The target was a nuclear transport factor 2 family protein.

Target sequence: MTQTAPDGGTPGEPGGPGAPQASEAPEARELRETVDYIGVTRLQARYADAVSCRAWAEFAEIFAADAVVVVDTGVGEPLRLAGPDGVSGFISGAIERFEFFQFVPLNTRVETSVGGDPDAAEGRLYICELRQDRESGRWTNAFGVYHDQYRRTPGPAGTPRWVFVHRRYQSLARTTGRAEVFDFPHHLAPGALGTIAP

Starting minibinder sequence: VEEERRIIESQEFKTSAELREFANQFMRDQQKEMQAALDAGEDGEIKKRMYKKLSMAIDLRDEEVEEFEERQRRANQ

Modelled complex:
Amino acid sequence: MTQTAPDGGTPGEPGGPGAPQASEAPEARELRETVDYIGVTRLQARYADAVSCRAWAEFAEIFAADAVVVVDTGVGEPLRLAGPDGVSGFISGAIERFEFFQFVPLNTRVETSVGGDPDAAEGRLYICELRQDRESGRWTNAFGVYHDQYRRTPGPAGTPRWVFVHRRYQSLARTTGRAEVFDFPHHLAPGALGTIAP
Amino acid sequence: VEEERRIIESQEFKTSAELREFANQFMRDQQKEMQAALDAGEDGEIKKRMYKKLSMAIDLRDEEVEEFEERQRRANQ
């Protein structure tokens, strides 16, 4: 008893799922990656302005509703914050004591099209907080790094926009004394810049 | 913060490392309380006070360590 097996497979159709991204013209790819890089760095700048201006309502537009932020103080178990309200509540409370507070983005690295997904990006953003304590008048700096994951989503009027979906804050140094210098993040290959902490 | 400062300054430490570890335990305890409040879905105002307290504890530790180390440097002149 022999069963005849008809050839029932249909190869991938042009434009269907799994179409290779490598068919994109080099100039179009460079333009897309450049636009995406700028989109992510605009998001970073929007975050910096929002924190410095204490514009907490902005967080609902720059963080995904299910975003996770991990705050590693260098001591004990890191804190885990959920969503825009969790993040803005934390930051607003943490900086309430400062008369002056300016969030300063320093240098950044951004990898677009992570894992071949044009809607995914990751980055590393070095930061400084310039702070004056309200009660004492004392000035301090705090240095850290963000390990970020970003996603491109539909925005208002259908215009795509980037949002934070995961962030790990890692404290590096402070100016309030002989600074404890924490481990600097390892230089990582592309695709690992926004690694989720364990 | 003045109460936490008094607690730290009431202790006798031989090294800045001892002071730092004492302050670090205080911070660990506060971070546990904060995470428990987050997990319990506590009111936003309660959580904001706890965040402020943690922020102050971090800076207090660093201030106290620096003051201790400065006193040691001056005593060695």

All structures and binding effects described here were computed, and none was measured in an experiment.

The first design, I58L, ranked about level with the start. In the binder's third helix, I58 had rested against target R174, whereas leucine only grazed R174 and T73. Moving the side chain's branch point brought no evident advantage, and the starting sequence remained the incumbent.

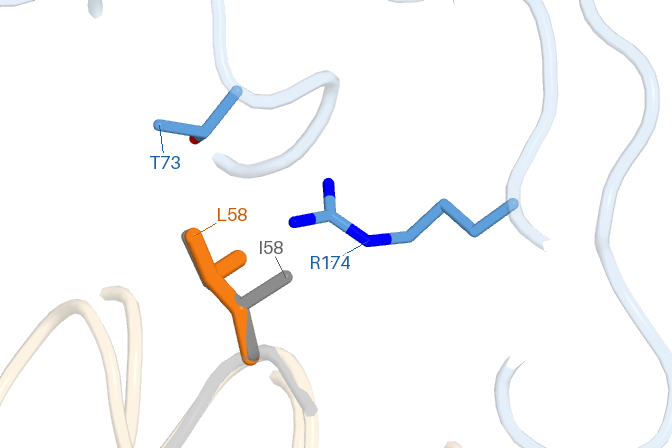
Binder change I58L beside target T73 and R174, with the old side chain gray, the new one orange and target residues blue. Here and below, any dashes link polar atoms that lie close in one sampled model; some don't hold up in repeat predictions, and the text doesn't count them.

N24V was disfavored by the calculation and was dropped. In the binder's second helix, N24 had lain against V75 in a target loop. Valine might seem a natural partner for another valine, but the model could not place it with confidence, so the structural cause remained uncertain.

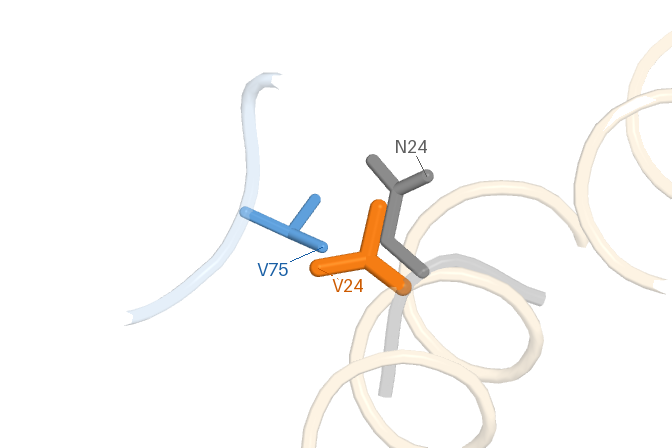
Binder change N24V with target V75.

M27I ranked better and became the incumbent. Both side chains met target V75 from the second helix, and the shorter, less flexible isoleucine may have covered it at a smaller cost in lost motion. Elsewhere, the backbone of binder S55 gained a hydrogen bond to target R97, while binder E66 lost contact with target G177.

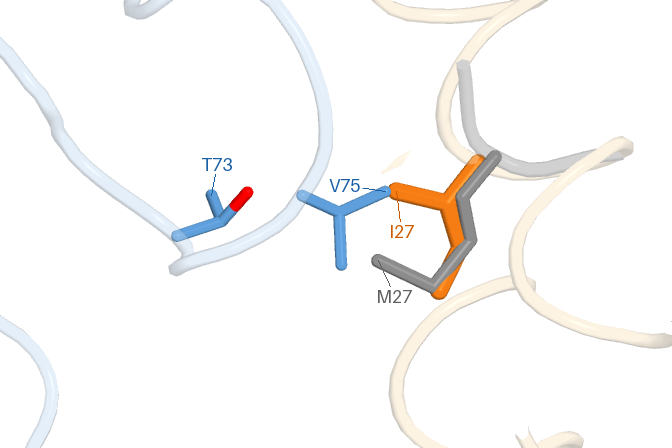
Binder change M27I with target T73 and V75.

I58L, now made alongside M27I, was favored by the calculation and carried forward. Isoleucine had touched target R174 alone, while leucine this time settled against both T73 and R174. The wider contact plausibly helped, and the contrast with the first design suggested that its value depended on the residue at binder position 27.

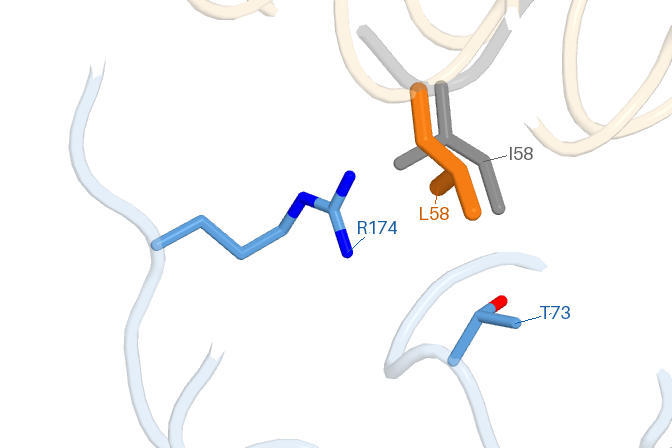
Binder change I58L, on the M27I background, with target T73 and R174.

With D59E, the design ranked lower and was set aside. From the third helix, D59 had formed salt bridges with target R97, R131 and R174. Glutamate kept the charge but lost the bridge to R174, suggesting that an extra methylene misplaced the carboxylate among the arginines. Binder S55 also lost its hydrogen bond to the target A94 backbone, and binder E66 its salt bridge to target R138.

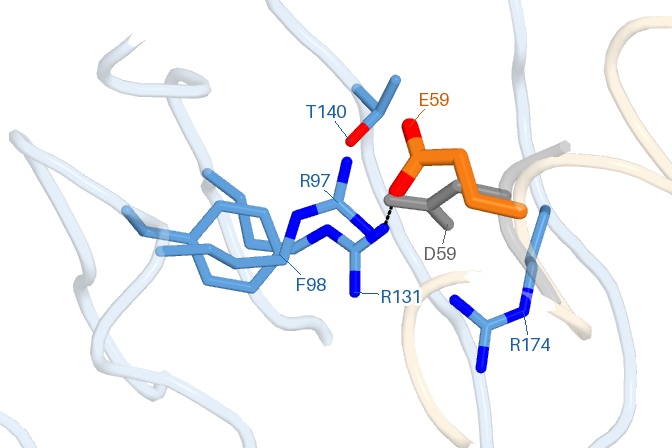
Binder change D59E among target R97, R131 and R174.

D62K made the binder far less likely to bind, by the model, and was discarded. In the third helix, D62 had paired with target R174 and touched T176. Lysine lay along target R174, T175 and T176 and hydrogen-bonded to the R174 backbone, but these contacts apparently could not offset replacing a salt bridge with a like charge.

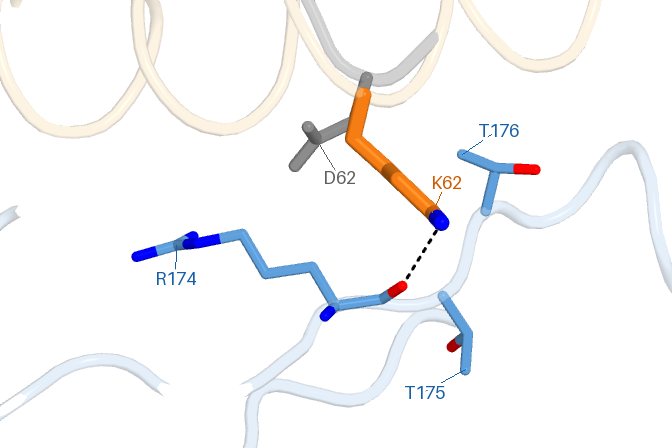
Binder change D62K with target R174, T175 and T176.

M34Y ranked worse, leaving the incumbent in place. Methionine and tyrosine both reached target L79 and F90 from the second helix, so the contacts gave no clear reason. A rigid ring with a polar tip may have fitted this hydrophobic patch less comfortably.

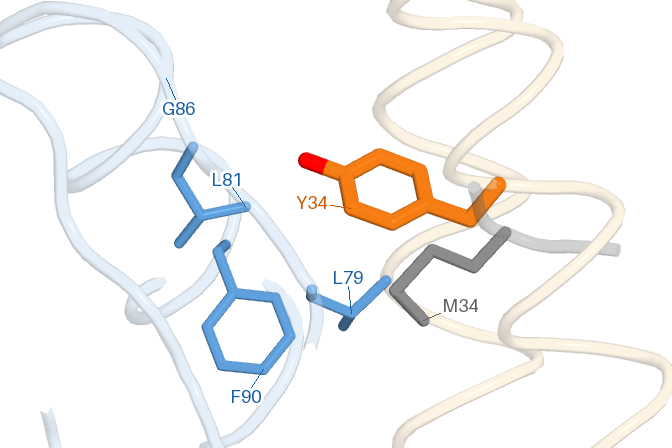
Binder change M34Y with target L79, L81 and F90.

L38I ranked far higher and joined the incumbent. Leucine, in the second helix, had leaned on target L81, while isoleucine only brushed R80 and L81. Binder K48 gained a hydrogen bond to target S92, perhaps through a small shift in how the helices sat, but the contacts did not readily explain so large a gain.

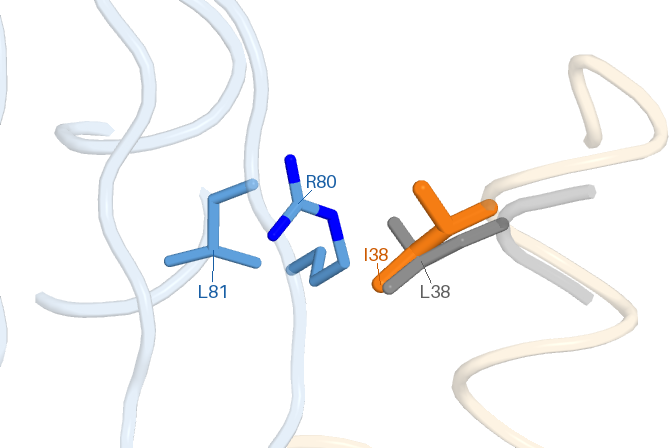
Binder change L38I with target R80 and L81.

E63Q left the ranking essentially unchanged and was not kept. Glutamate and glutamine both lay against target R138 from the third helix, and binder E66 picked up a contact with target T176. The charge at position 63 seemed dispensable despite the nearby arginine.

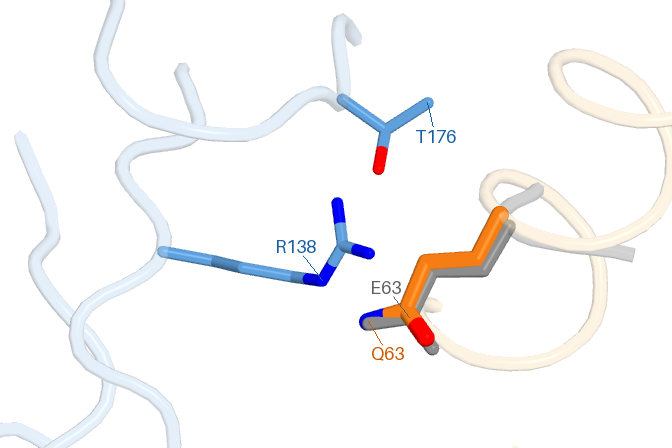
Binder change E63Q with target R138 and T176.

E33K was expected neither to help nor to hurt, and the incumbent stood. Neither side chain at this second-helix position made a lasting contact with the target, which probably explained the tolerance of a reversed charge. The hydrogen bond from binder K48 to target S92 disappeared without evident cost, arguing against it as the main benefit of L38I.

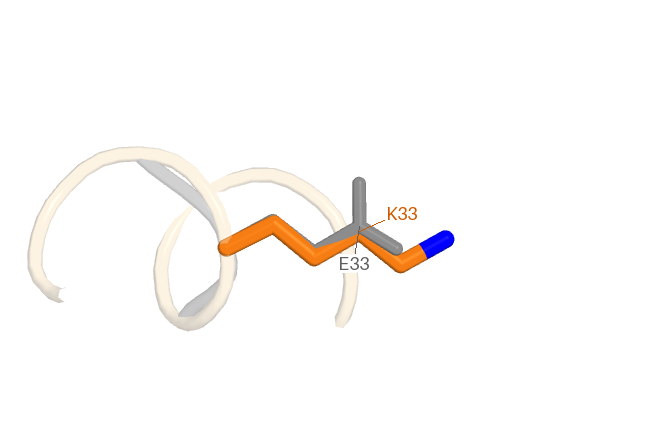
Binder change E33K, with no target residue near enough to be drawn.

D62E ranked on a par with the incumbent and was not adopted. Aspartate's salt bridge to target R174 gave way to simple contact with R174 and T176, and binder L58 also came against R174. Set beside D62K, this suggested that position 62 was more sensitive to charge than to exact geometry.

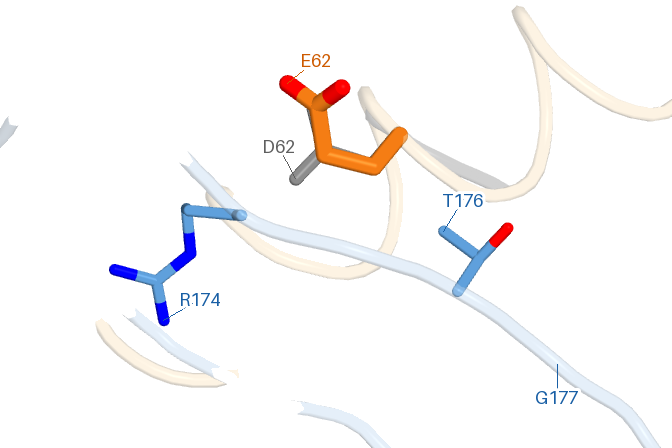
Binder change D62E with target R174, T176 and G177.

The calculation strongly disfavored N24L, so asparagine stayed. Leucine touched target V75 as asparagine had, but binder R28 lost its contact with V75, and binder K48 its bond to target S92. New contacts by binder Q31, L58 and D59 did not compensate. Since valine had also fared worse, a small polar side chain seemed preferable here, although the contacts did not establish why.

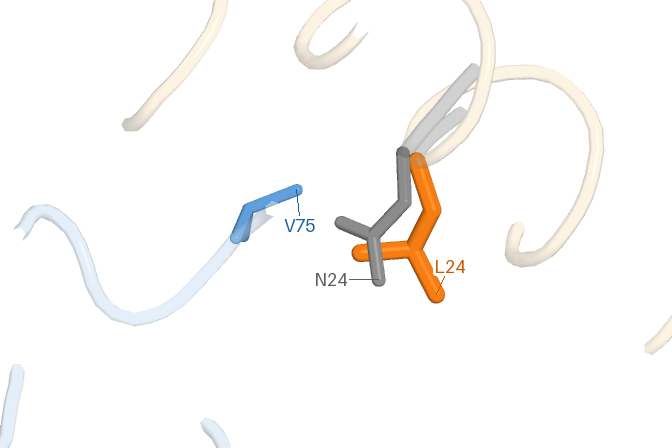
Binder change N24L with target V75.

Y51L ranked far worse and was rejected. From the binder's third helix, tyrosine had covered G89, F90 and G93 on a target helix. Leucine no longer reached G89, and the bond from binder K48 to target S92 was lost, although binder Q31 and Q35 gained contacts. Glycines leave a helix's backbone exposed, and a broad ring probably covered that flat surface better than a branched chain.

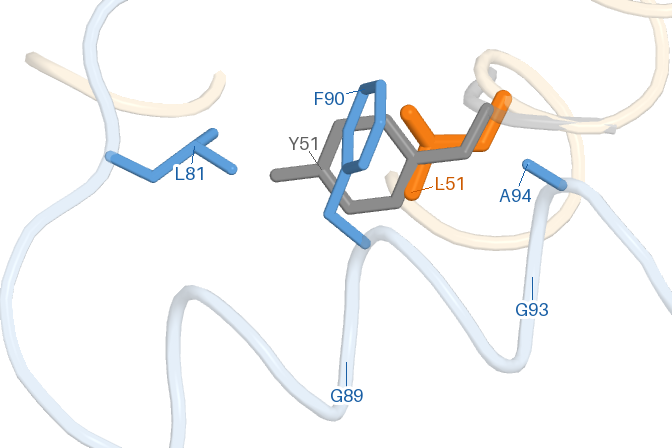
Binder change Y51L with target G89, F90 and G93.

M34I was more likely to bind, by the model, and became the incumbent. Methionine had touched target L79 and F90, whereas isoleucine kept only L79. Hydrogen bonds from binder K48 to target S92 and from the binder S55 backbone to target R97 also vanished, so the contacts did not explain the gain. Together with M34Y, the result suggested a preference for a compact aliphatic side chain.

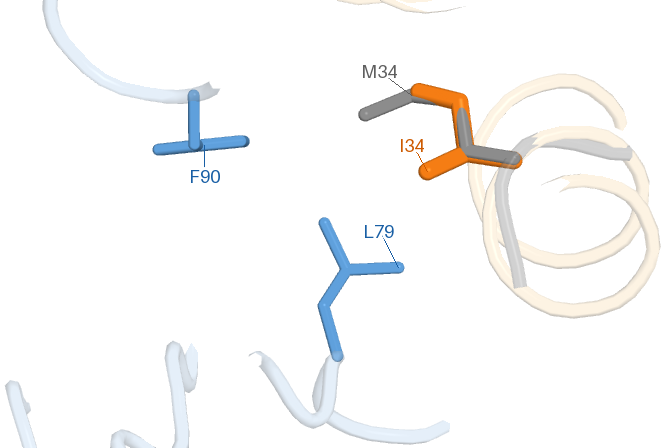
Binder change M34I with target L79 and F90.

D59W was expected to hurt and was not retained. Tryptophan spread against target R97, R138 and T140 but gave up aspartate's salt bridges to R97, R131 and R174, while binder S55 lost a hydrogen bond to R97. Aromatic bulk appeared a poor substitute for a well-placed negative charge.

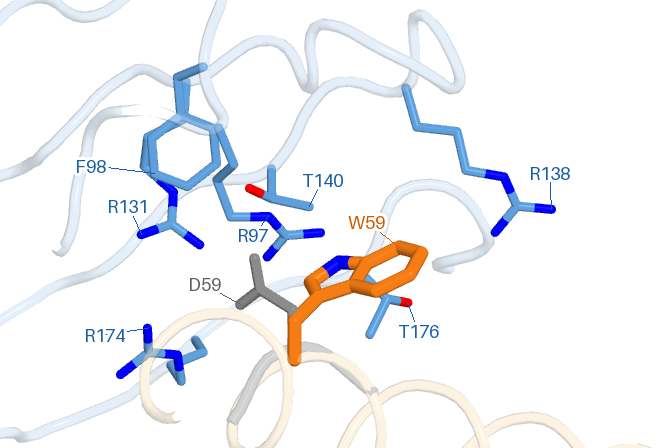
Binder change D59W with target R97, R131, R138, T140 and R174.

I27L ranked lower, and isoleucine remained. Both isomers touched target V75, and binder L58 even gained a contact with target R174. The contacts left the loss unexplained, but isoleucine's lead over both methionine and leucine hinted that branching near the backbone suited this site.

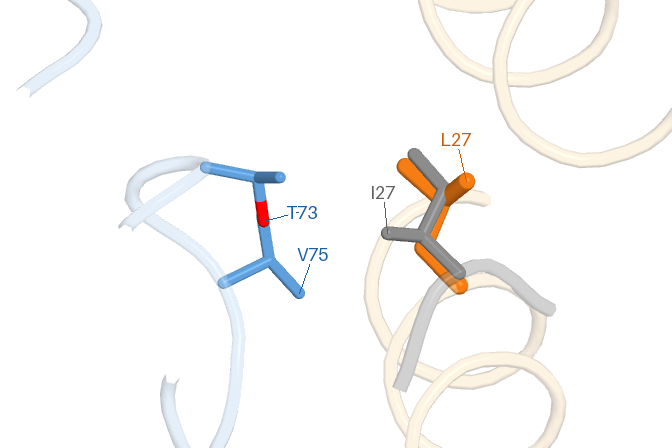
Binder change I27L with target T73 and V75.

Q35N made no appreciable difference to the ranking, and the incumbent was kept. From the second helix, glutamine had hydrogen-bonded to the backbone of target R80. Asparagine preserved that bond, added one to the target P78 backbone and touched L79. Either amide apparently served, with no benefit from the added contacts.

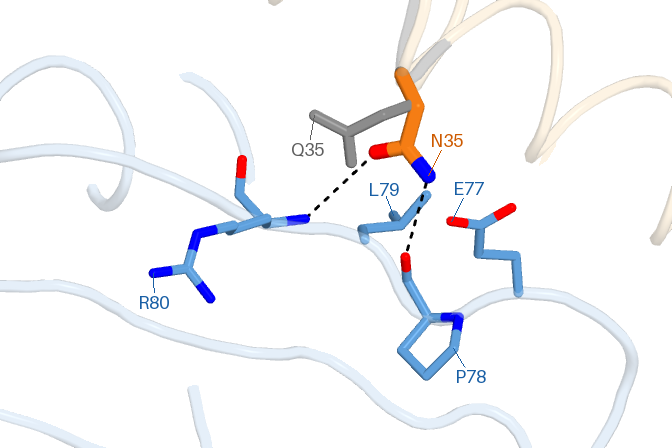
Binder change Q35N with target P78, L79 and R80.

The best design overall carried M27I+M34I+L38I+I58L. It ranked far better than the start, and its interface was predicted with confidence.

Final minibinder sequence: VEEERRIIESQEFKTSAELREFANQFIRDQQKEIQAAIDAGEDGEIKKRMYKKLSMALDLRDEEVEEFEERQRRANQ

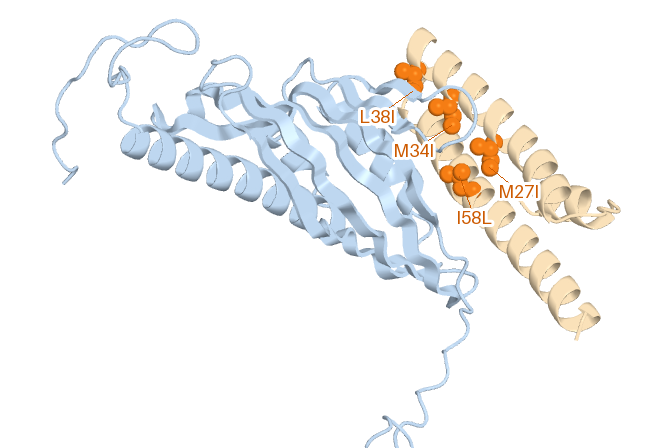
The whole final complex, with the target pale blue, the binder pale orange and the side chains of M27I+M34I+L38I+I58L as orange spheres.

Along the binder's second helix, the predictions favored compact hydrophobic side chains: isoleucine at 27 against target V75, at 34 against target L79, and at 38, where the gain was large although no direct contact remained in the final model. Polar residues completed this face. Binder N24 outranked both hydrophobic replacements, and either amide at 35 could bond to the target backbone. Binder Q31 hydrogen-bonded to target T73 and the backbone of V75 and E77, though it was never varied.

Along the third helix, the predictions favored tyrosine at 51 over the target's glycine-bearing helix, and leucine at 58 against target T73 once I27 was present. The target's arginines were best matched by aspartate at binder position 59 and either acid at 62, while binder positions 33 and 63 tolerated the loss of their negative charge. By the model, the choices to avoid were lysine at 62, a longer or aromatic side chain at 59, leucine at 27 or 51, tyrosine at 34, and valine or leucine at 24.